Mutations in a minibinder against a Caulobacterales copper-binding protein

Target, a copper-binding protein from Caulobacterales: MKTQILAPVVAIALLASSTADAHHAFNMYDATTLSLTGTVKTWVWKNPHAMMDLVATMPDGSTQQWQIELSAPNIIGRRGWNKDSIKVGDKLPVTIHPMKDGSKYGLLMTATRPDGQVLKDKA

Starting binder: MELKLENDDYTYTVYANGDGTYTLAGRRNGESKTLTKTFSVDDDSDESFEERFRRFRESFEAWVRRR

The predicted pose of the binder on its target:
Amino acid sequence: MKTQILAPVVAIALLASSTADAHHAFNMYDATTLSLTGTVKTWVWKNPHAMMDLVATMPDGSTQQWQIELSAPNIIGRRGWNKDSIKVGDKLPVTIHPMKDGSKYGLLMTATRPDGQVLKDKA
Amino acid sequence: MELKLENDDYTYTVYANGDGTYTLAGRRNGESKTLTKTFSVDDDSDESFEERFRRFRESFEAWVRRR
């Protein structure tokens, strides 16, 4: 009798060892810049960082929600931002520095307001 | 809808064509040649959009290295 009851455990371990595929996906995400357009779901003007959530529709019709970090309000306020710069529901083209781990999180480089004004944060 | 992803060596663009298809495009930075592949949004693939885009980028970069 080969103790075949352990075969399911071995199969689970083999599936867990495919973490190399997740690591390979992480390595593929070496972009320094990502540009996308989404609808603002939230806008938070607070220390230590202003934040927004942006819902983007991908070309295949699926949606992604991105969390986007800005610098502190006093820093970006000197660059023309204020608490009313972004409104929930705005359709907003952004350029961000995405995380290398593939998460839906990025640091804002630029946002283009509906009136065409470009607001900037990180280079 | 358009999505653009850049690193030091490559630029990738994804755009919806308005006819139920979308196109993945790749270009080596500093070059004008762009290679594309177009997909139907309703094909029967189990592959997520993100997986499909990753595979396109991998294939493009392998092609660049071999030429």

All structures and binding effects described here were computed, and none was measured.

1. The combination of Leu3 to Val, Ala16 to Pro and Val41 to Phe weakened the predicted interaction. Binder residue 3, in the first strand, kept target Met58 but traded Leu34 for Pro59. Binder Pro16 stayed against target Pro59, and Phe41 now reached it as well as Asp60. The pose shifted, perhaps through crowding around that target proline.

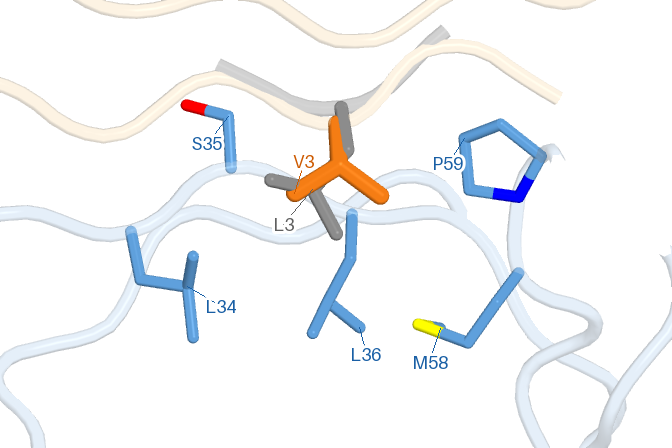
Leu3 to Val near target Leu34, Met58 and Pro59, with the old side chain gray, the new one orange and target residues blue. Here and below, any dashes link polar atoms that lie close in one sampled model; only those that persist from model to model count as bonds in the text.

2. The binder bearing Leu3 to Val and Ser59 to Glu was predicted to engage the target about as tightly as the running best, still the starting design. Val3 again traded target Leu34 for Pro59, while binder residue 59, in the helix, made no lasting contact. In a shifted pose, the helix met target Met28 and binder Phe49 left Pro59. Val3 alone therefore seemed unlikely to explain round 1.

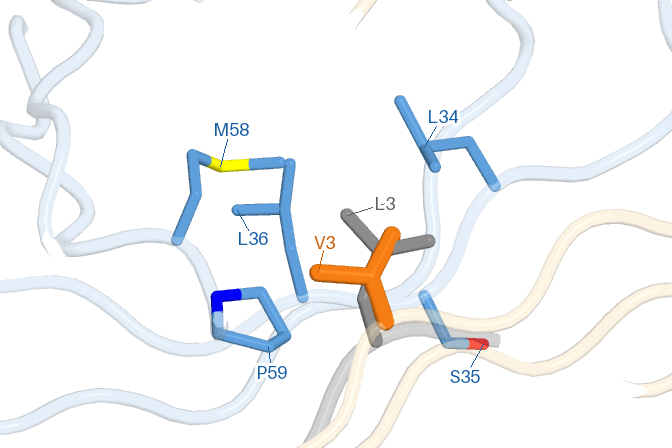
Leu3 to Val beside target Leu34, Met58 and Pro59.

3. Once Leu3 to Phe and Val41 to Ile were made, the binder was expected to grip more loosely than the running best. Phe3 added target Leu36 and Pro59 to Leu34 and Met58, and Ile41 stayed on target Asp60. The wider contact did not account for the loss, although fitting the bulkier side chains may have forced the accompanying shift in pose.

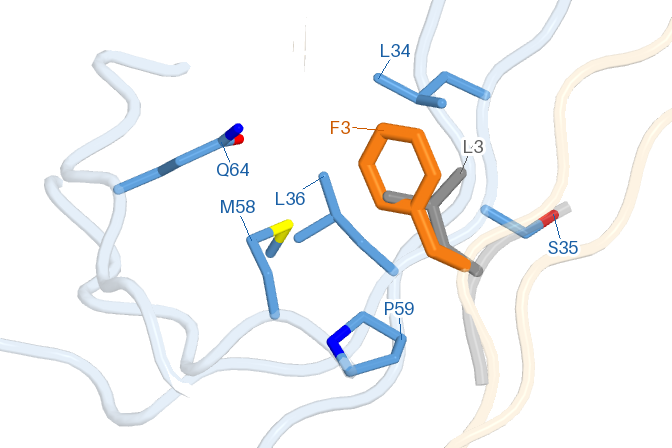
Leu3 to Phe among target Leu34, Leu36, Met58 and Pro59.

4. Carrying Asn7 to Trp and Tyr22 to Lys, the binder was predicted to bind far worse than the running best, and could not be placed reliably. Asn7 had rested on target Asp30, and Tyr22, in the third strand, on target Pro59 and Asp60. Aromatic rings stack well on proline, so losing the tyrosine was a plausible cause, as was the bulk of tryptophan.

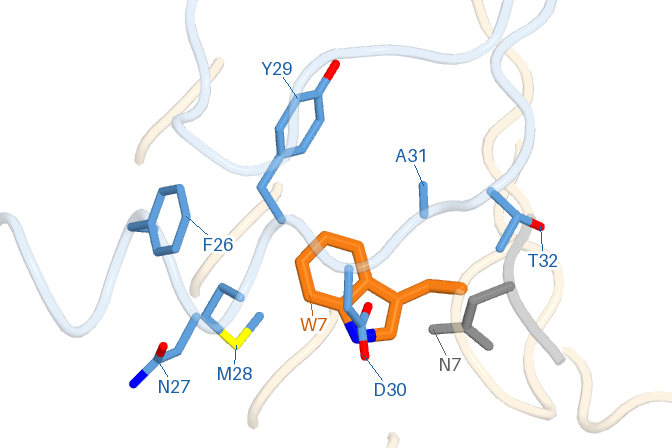
Asn7 to Trp, overlaid on the earlier pose, near target Asp30, Ala31 and Thr32.

5. Together, Glu2 to Tyr, Lys4 to Glu and Ser59 to Ala greatly weakened the modelled interaction. Glu2 had only grazed target Ser35 and Leu36, Lys4 had hydrogen-bonded to target Ser35 backbone to backbone, and Ser59 had lain outside the interface. The variant had no dependable pose, and these earlier contacts did not explain why.

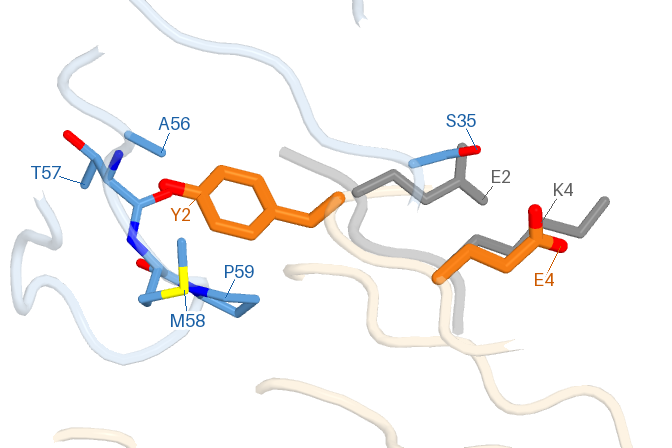
Glu2 to Tyr and Lys4 to Glu, overlaid on the earlier pose, near target Ser35 and Thr57.

6. The binder bearing Glu6 to Val, Val14 to Ala and Ser59 to Glu was predicted to engage the target more tightly than the running best, and replaced it. As the pose shifted, residue 6 kept its backbone hydrogen bond to target Thr33 but lost that to Thr32. Ala14 eased away from target Pro59, Leu3 left target Leu34, and Glu59 had no stable partner. Valine favors strand geometry and may have steadied the pairing, although its effect was not isolated.

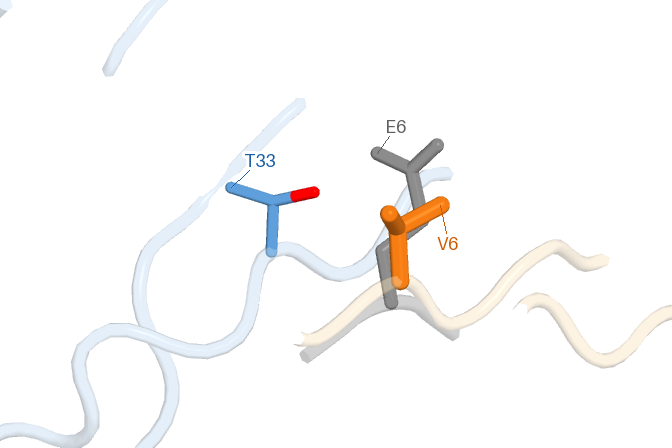
Glu6 to Val opposite target Thr33.

7. Once Leu5 to Met and Glu50 to Gly were made, the binder was expected to grip about as tightly as the new running best. Met5, also flexible and nonpolar, lay against target Thr32 and Leu34 as leucine had. Gly50 gave up the helix's salt bridge to target Lys104 and only brushed Gln64, and the pose shifted. Either the glutamate's bridge was worth little or its loss was offset.

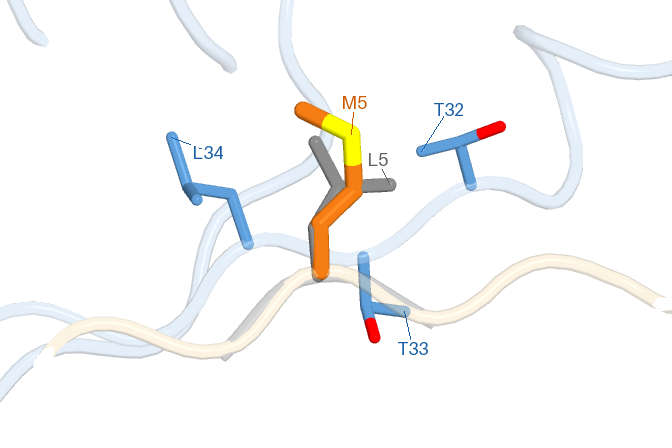
Leu5 to Met against target Thr32, Thr33 and Leu34.

8. Carrying Leu3 to Val and Glu50 to Asp, the binder was predicted to bind better than the running best, and both mutations were carried forward. Val3 touched target Pro59 as well as Met58. Asp50 kept the salt bridge to target Lys104 and added a hydrogen bond to Gln64, suggesting that the shorter acid fitted this polar pair well. Val3 had brought no evident gain in round 2, but that background differed, so the credit could not be divided.

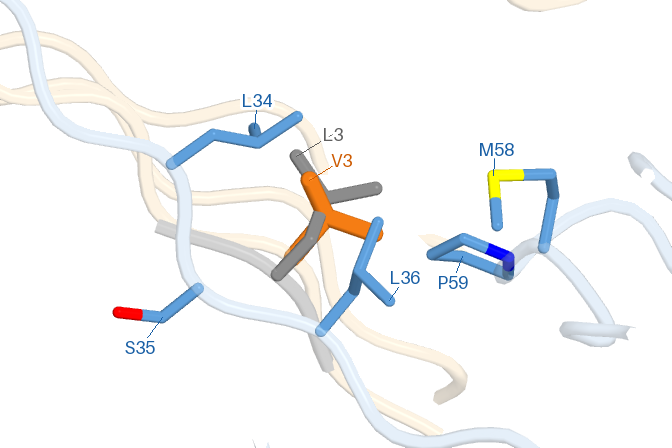
Leu3 to Val alongside target Leu34, Met58 and Pro59.

9. The pairing of Phe39 to Ser with Phe49 to His sharply weakened the predicted interaction and left the pose uncertain. Phe49 had covered target Met58, Pro59 and Asp60, a partly nonpolar surface that probably suited the smaller, more polar histidine less well. Phe39 had made no lasting target contact, but may have supported the binder's fold.

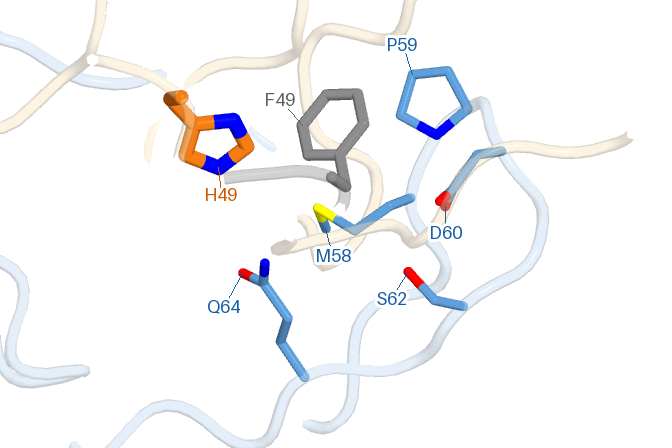
Phe49 to His, overlaid on the earlier pose, near target Met58, Pro59 and Asp60.

10. The binder bearing Val6 to Glu, Thr36 to Ser and Asp50 to Glu was predicted to engage the target less tightly than the running best. In a shifted pose, Glu6 kept the backbone pairing with target Thr33 and gained a further hydrogen bond to it. Glu50 held target Lys104 but lost Gln64, and binder residue 36 stayed out of contact. The result was consistent with a benefit from Val6, Asp50 or both.

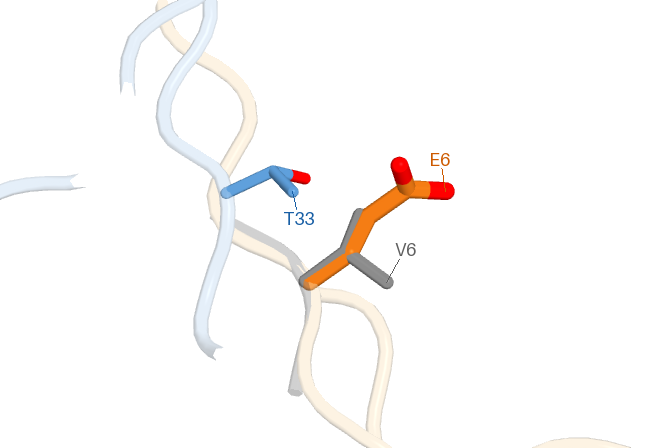
Val6 to Glu opposite target Thr33.

11. Once Leu35 to Met, Thr36 to Val and Arg67 to Lys were made, the binder was expected to grip about as tightly as the running best, which was retained. These modest changes, in the fourth strand and at the chain's end, involved no persistent target contact before or after.

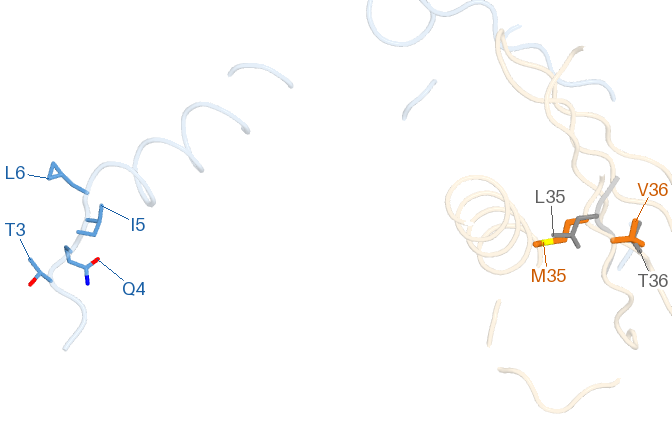
Thr36 to Val and Leu35 to Met, shown with target Thr3, Gln4, Ile5 and Leu6.

12. Carrying Lys4 to Arg, Val6 to Ala and Lys33 to Glu, the binder was predicted to bind much like the running best. Arg4 and Ala6 preserved the hydrogen bonds to target Ser35 and Thr33, respectively, and binder residue 33 remained outside the interface. Because those bonds joined backbones, the side chains apparently had some latitude, and valine was not essential at position 6.

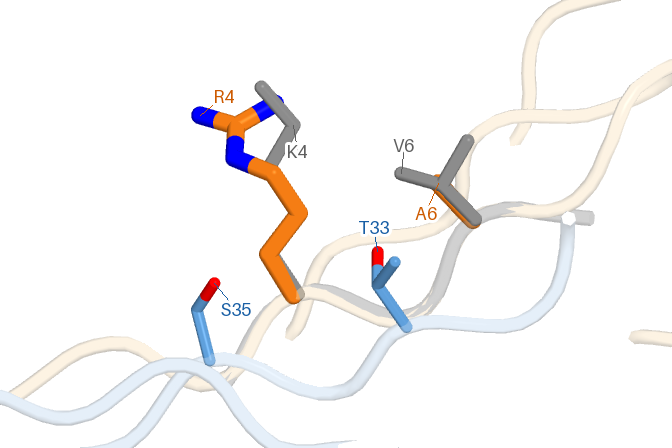
Lys4 to Arg and Val6 to Ala opposite target Ser35 and Thr33.

13. The joint effect of Val6 to Pro, Lys33 to Tyr and Asp50 to Glu was a much weaker computed interaction. The binder took a different pose, with Pro6 grazing target Asn27, Glu50 bonding to target Tyr29 instead of Gln64 and Lys104, and Tyr33 finding no stable partner. Proline lacks an amide hydrogen and distorts strands, so it probably broke the pairing with target Thr33.

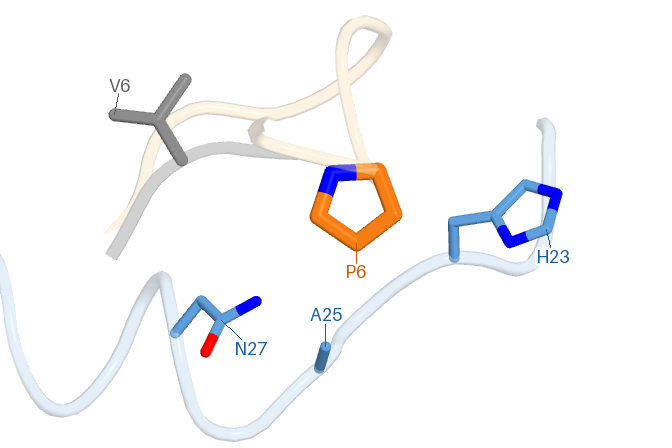
Val6 to Pro, overlaid on the new pose, with target His23, Ala25 and Asn27.

14. The binder bearing Leu5 to His, Asp8 to Met and Tyr22 to Arg was predicted to engage the target far less tightly than the running best. No reliable placement emerged. Leu5 had lain against target Thr32 and Leu34, and Tyr22 against Pro59 and Asp60, whereas Asp8 had only skimmed target Ala31. Polar replacements may have spoiled either packing site, and as in round 4, a basic residue had replaced Tyr22.

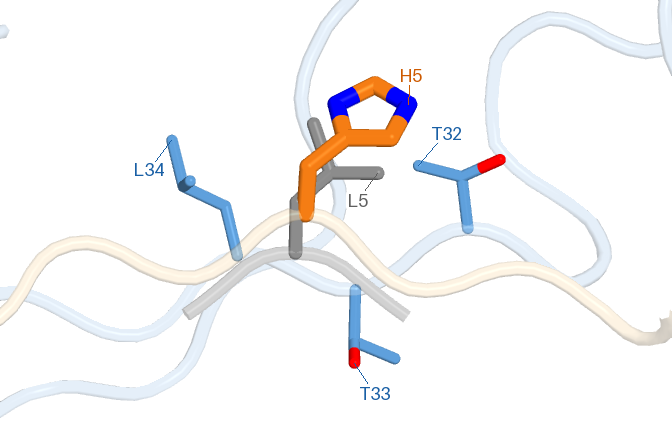
Leu5 to His, overlaid on the earlier pose, near target Thr32, Thr33 and Leu34.

15. Once Met1 to Ala and Glu31 to Asn were made, the expected grip roughly matched that of the running best, which again stood. Ala1 only brushed target Thr57, where methionine had packed, while binder Ala14 settled against target Pro59. Binder residue 31 stayed out of contact. The long terminal side chain thus appeared dispensable.

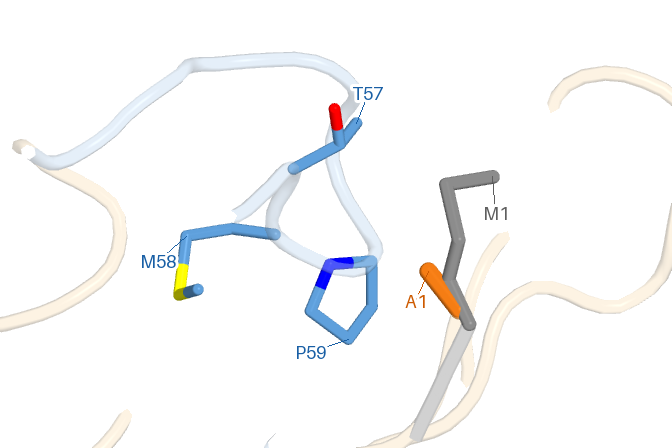
Met1 to Ala beside target Thr57, Met58 and Pro59.

16. Carrying Leu5 to Phe, Asp9 to Lys and Asp50 to His, the binder was predicted to bind far worse than the running best. Phe5 still met target Thr32 and Leu34, and residue 9 remained outside the interface. His50 lost both the salt bridge to target Lys104 and the hydrogen bond to Gln64. That loss probably contributed, but round 7 had tolerated removal of an acid here, so the bulk of His50 or Phe5 may also have mattered.

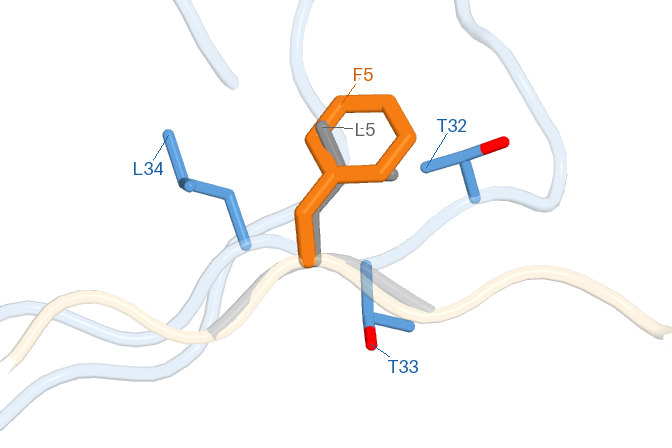
Leu5 to Phe against target Thr32, Thr33 and Leu34.

17. Taken together, Lys4 to Gln, Ala14 to Glu and Lys33 to Ser greatly weakened the predicted interaction, leaving no trustworthy pose. Lys4 had paired with target Ser35 through its backbone, Ala14 had sat at the edge of target Pro59, and Lys33 had had no lasting partner. A charge beside the nonpolar proline was one possible cause. Another was the loss of a basic residue at position 4, shared with round 5.

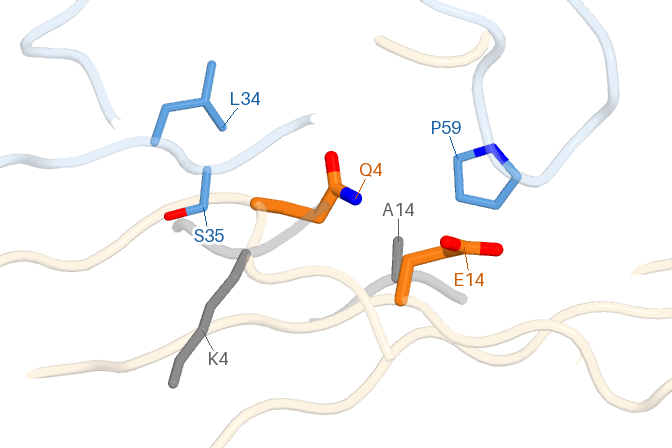
Lys4 to Gln and Ala14 to Glu, overlaid on the earlier pose, near target Leu34, Ser35 and Pro59.

18. The binder bearing Glu2 to Asp and Leu5 to Ala was predicted to engage the target less tightly than the running best. Asp2 skimmed target Ser35, Leu36 and Thr37 as glutamate had. Ala5 scarcely reached target Thr32 and Leu34, and the pose shifted, making the loss of leucine's packing the likelier explanation.

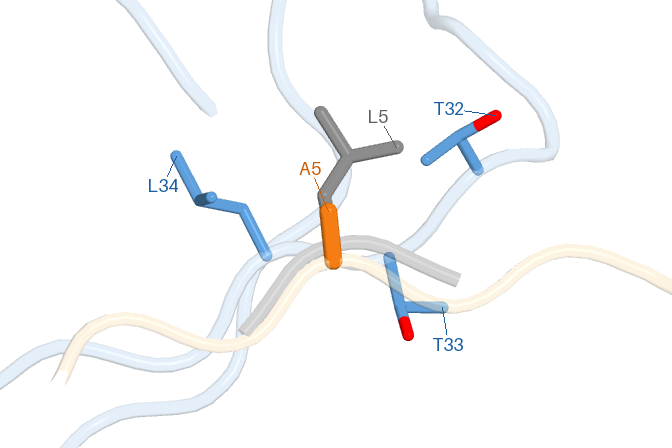
Leu5 to Ala facing target Thr32, Thr33 and Leu34.

The best design overall came from round 8 and was predicted to bind far better than the start, with a confidently modelled interface. It carried Leu3 to Val, Glu6 to Val, Val14 to Ala, Glu50 to Asp and Ser59 to Glu.

Final binder: MEVKLVNDDYTYTAYANGDGTYTLAGRRNGESKTLTKTFSVDDDSDESFDERFRRFREEFEAWVRRR

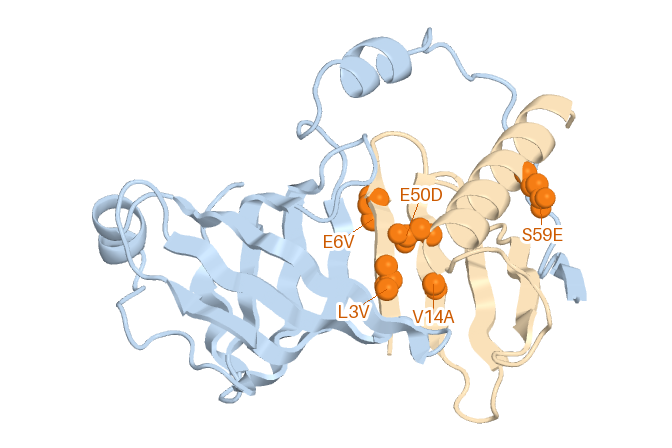
The final complex, with the target pale blue, the binder pale orange and side chains that differ from the start as orange spheres.

The predictions favored a binder whose first strand paired with target Ser35 and Thr33 through the backbone of positions 4 and 6, with lysine or arginine at 4 and valine or alanine at 6. Between them, leucine or methionine at 5 suited target Thr32 and Leu34. Around target Met58, Pro59 and Asp60, the favored binder had compact nonpolar residues at 3, 14 and 41, with the aromatic rings of Tyr22 and Phe49, while its Asp50 reached both target Gln64 and Lys104. Since every round combined mutations, the changes to avoid remained inferences: proline in the pairing strand, a very small or polar residue at 5, extra bulk at 3 or 41, charge at 14 or 22, and histidine at 49 or 50.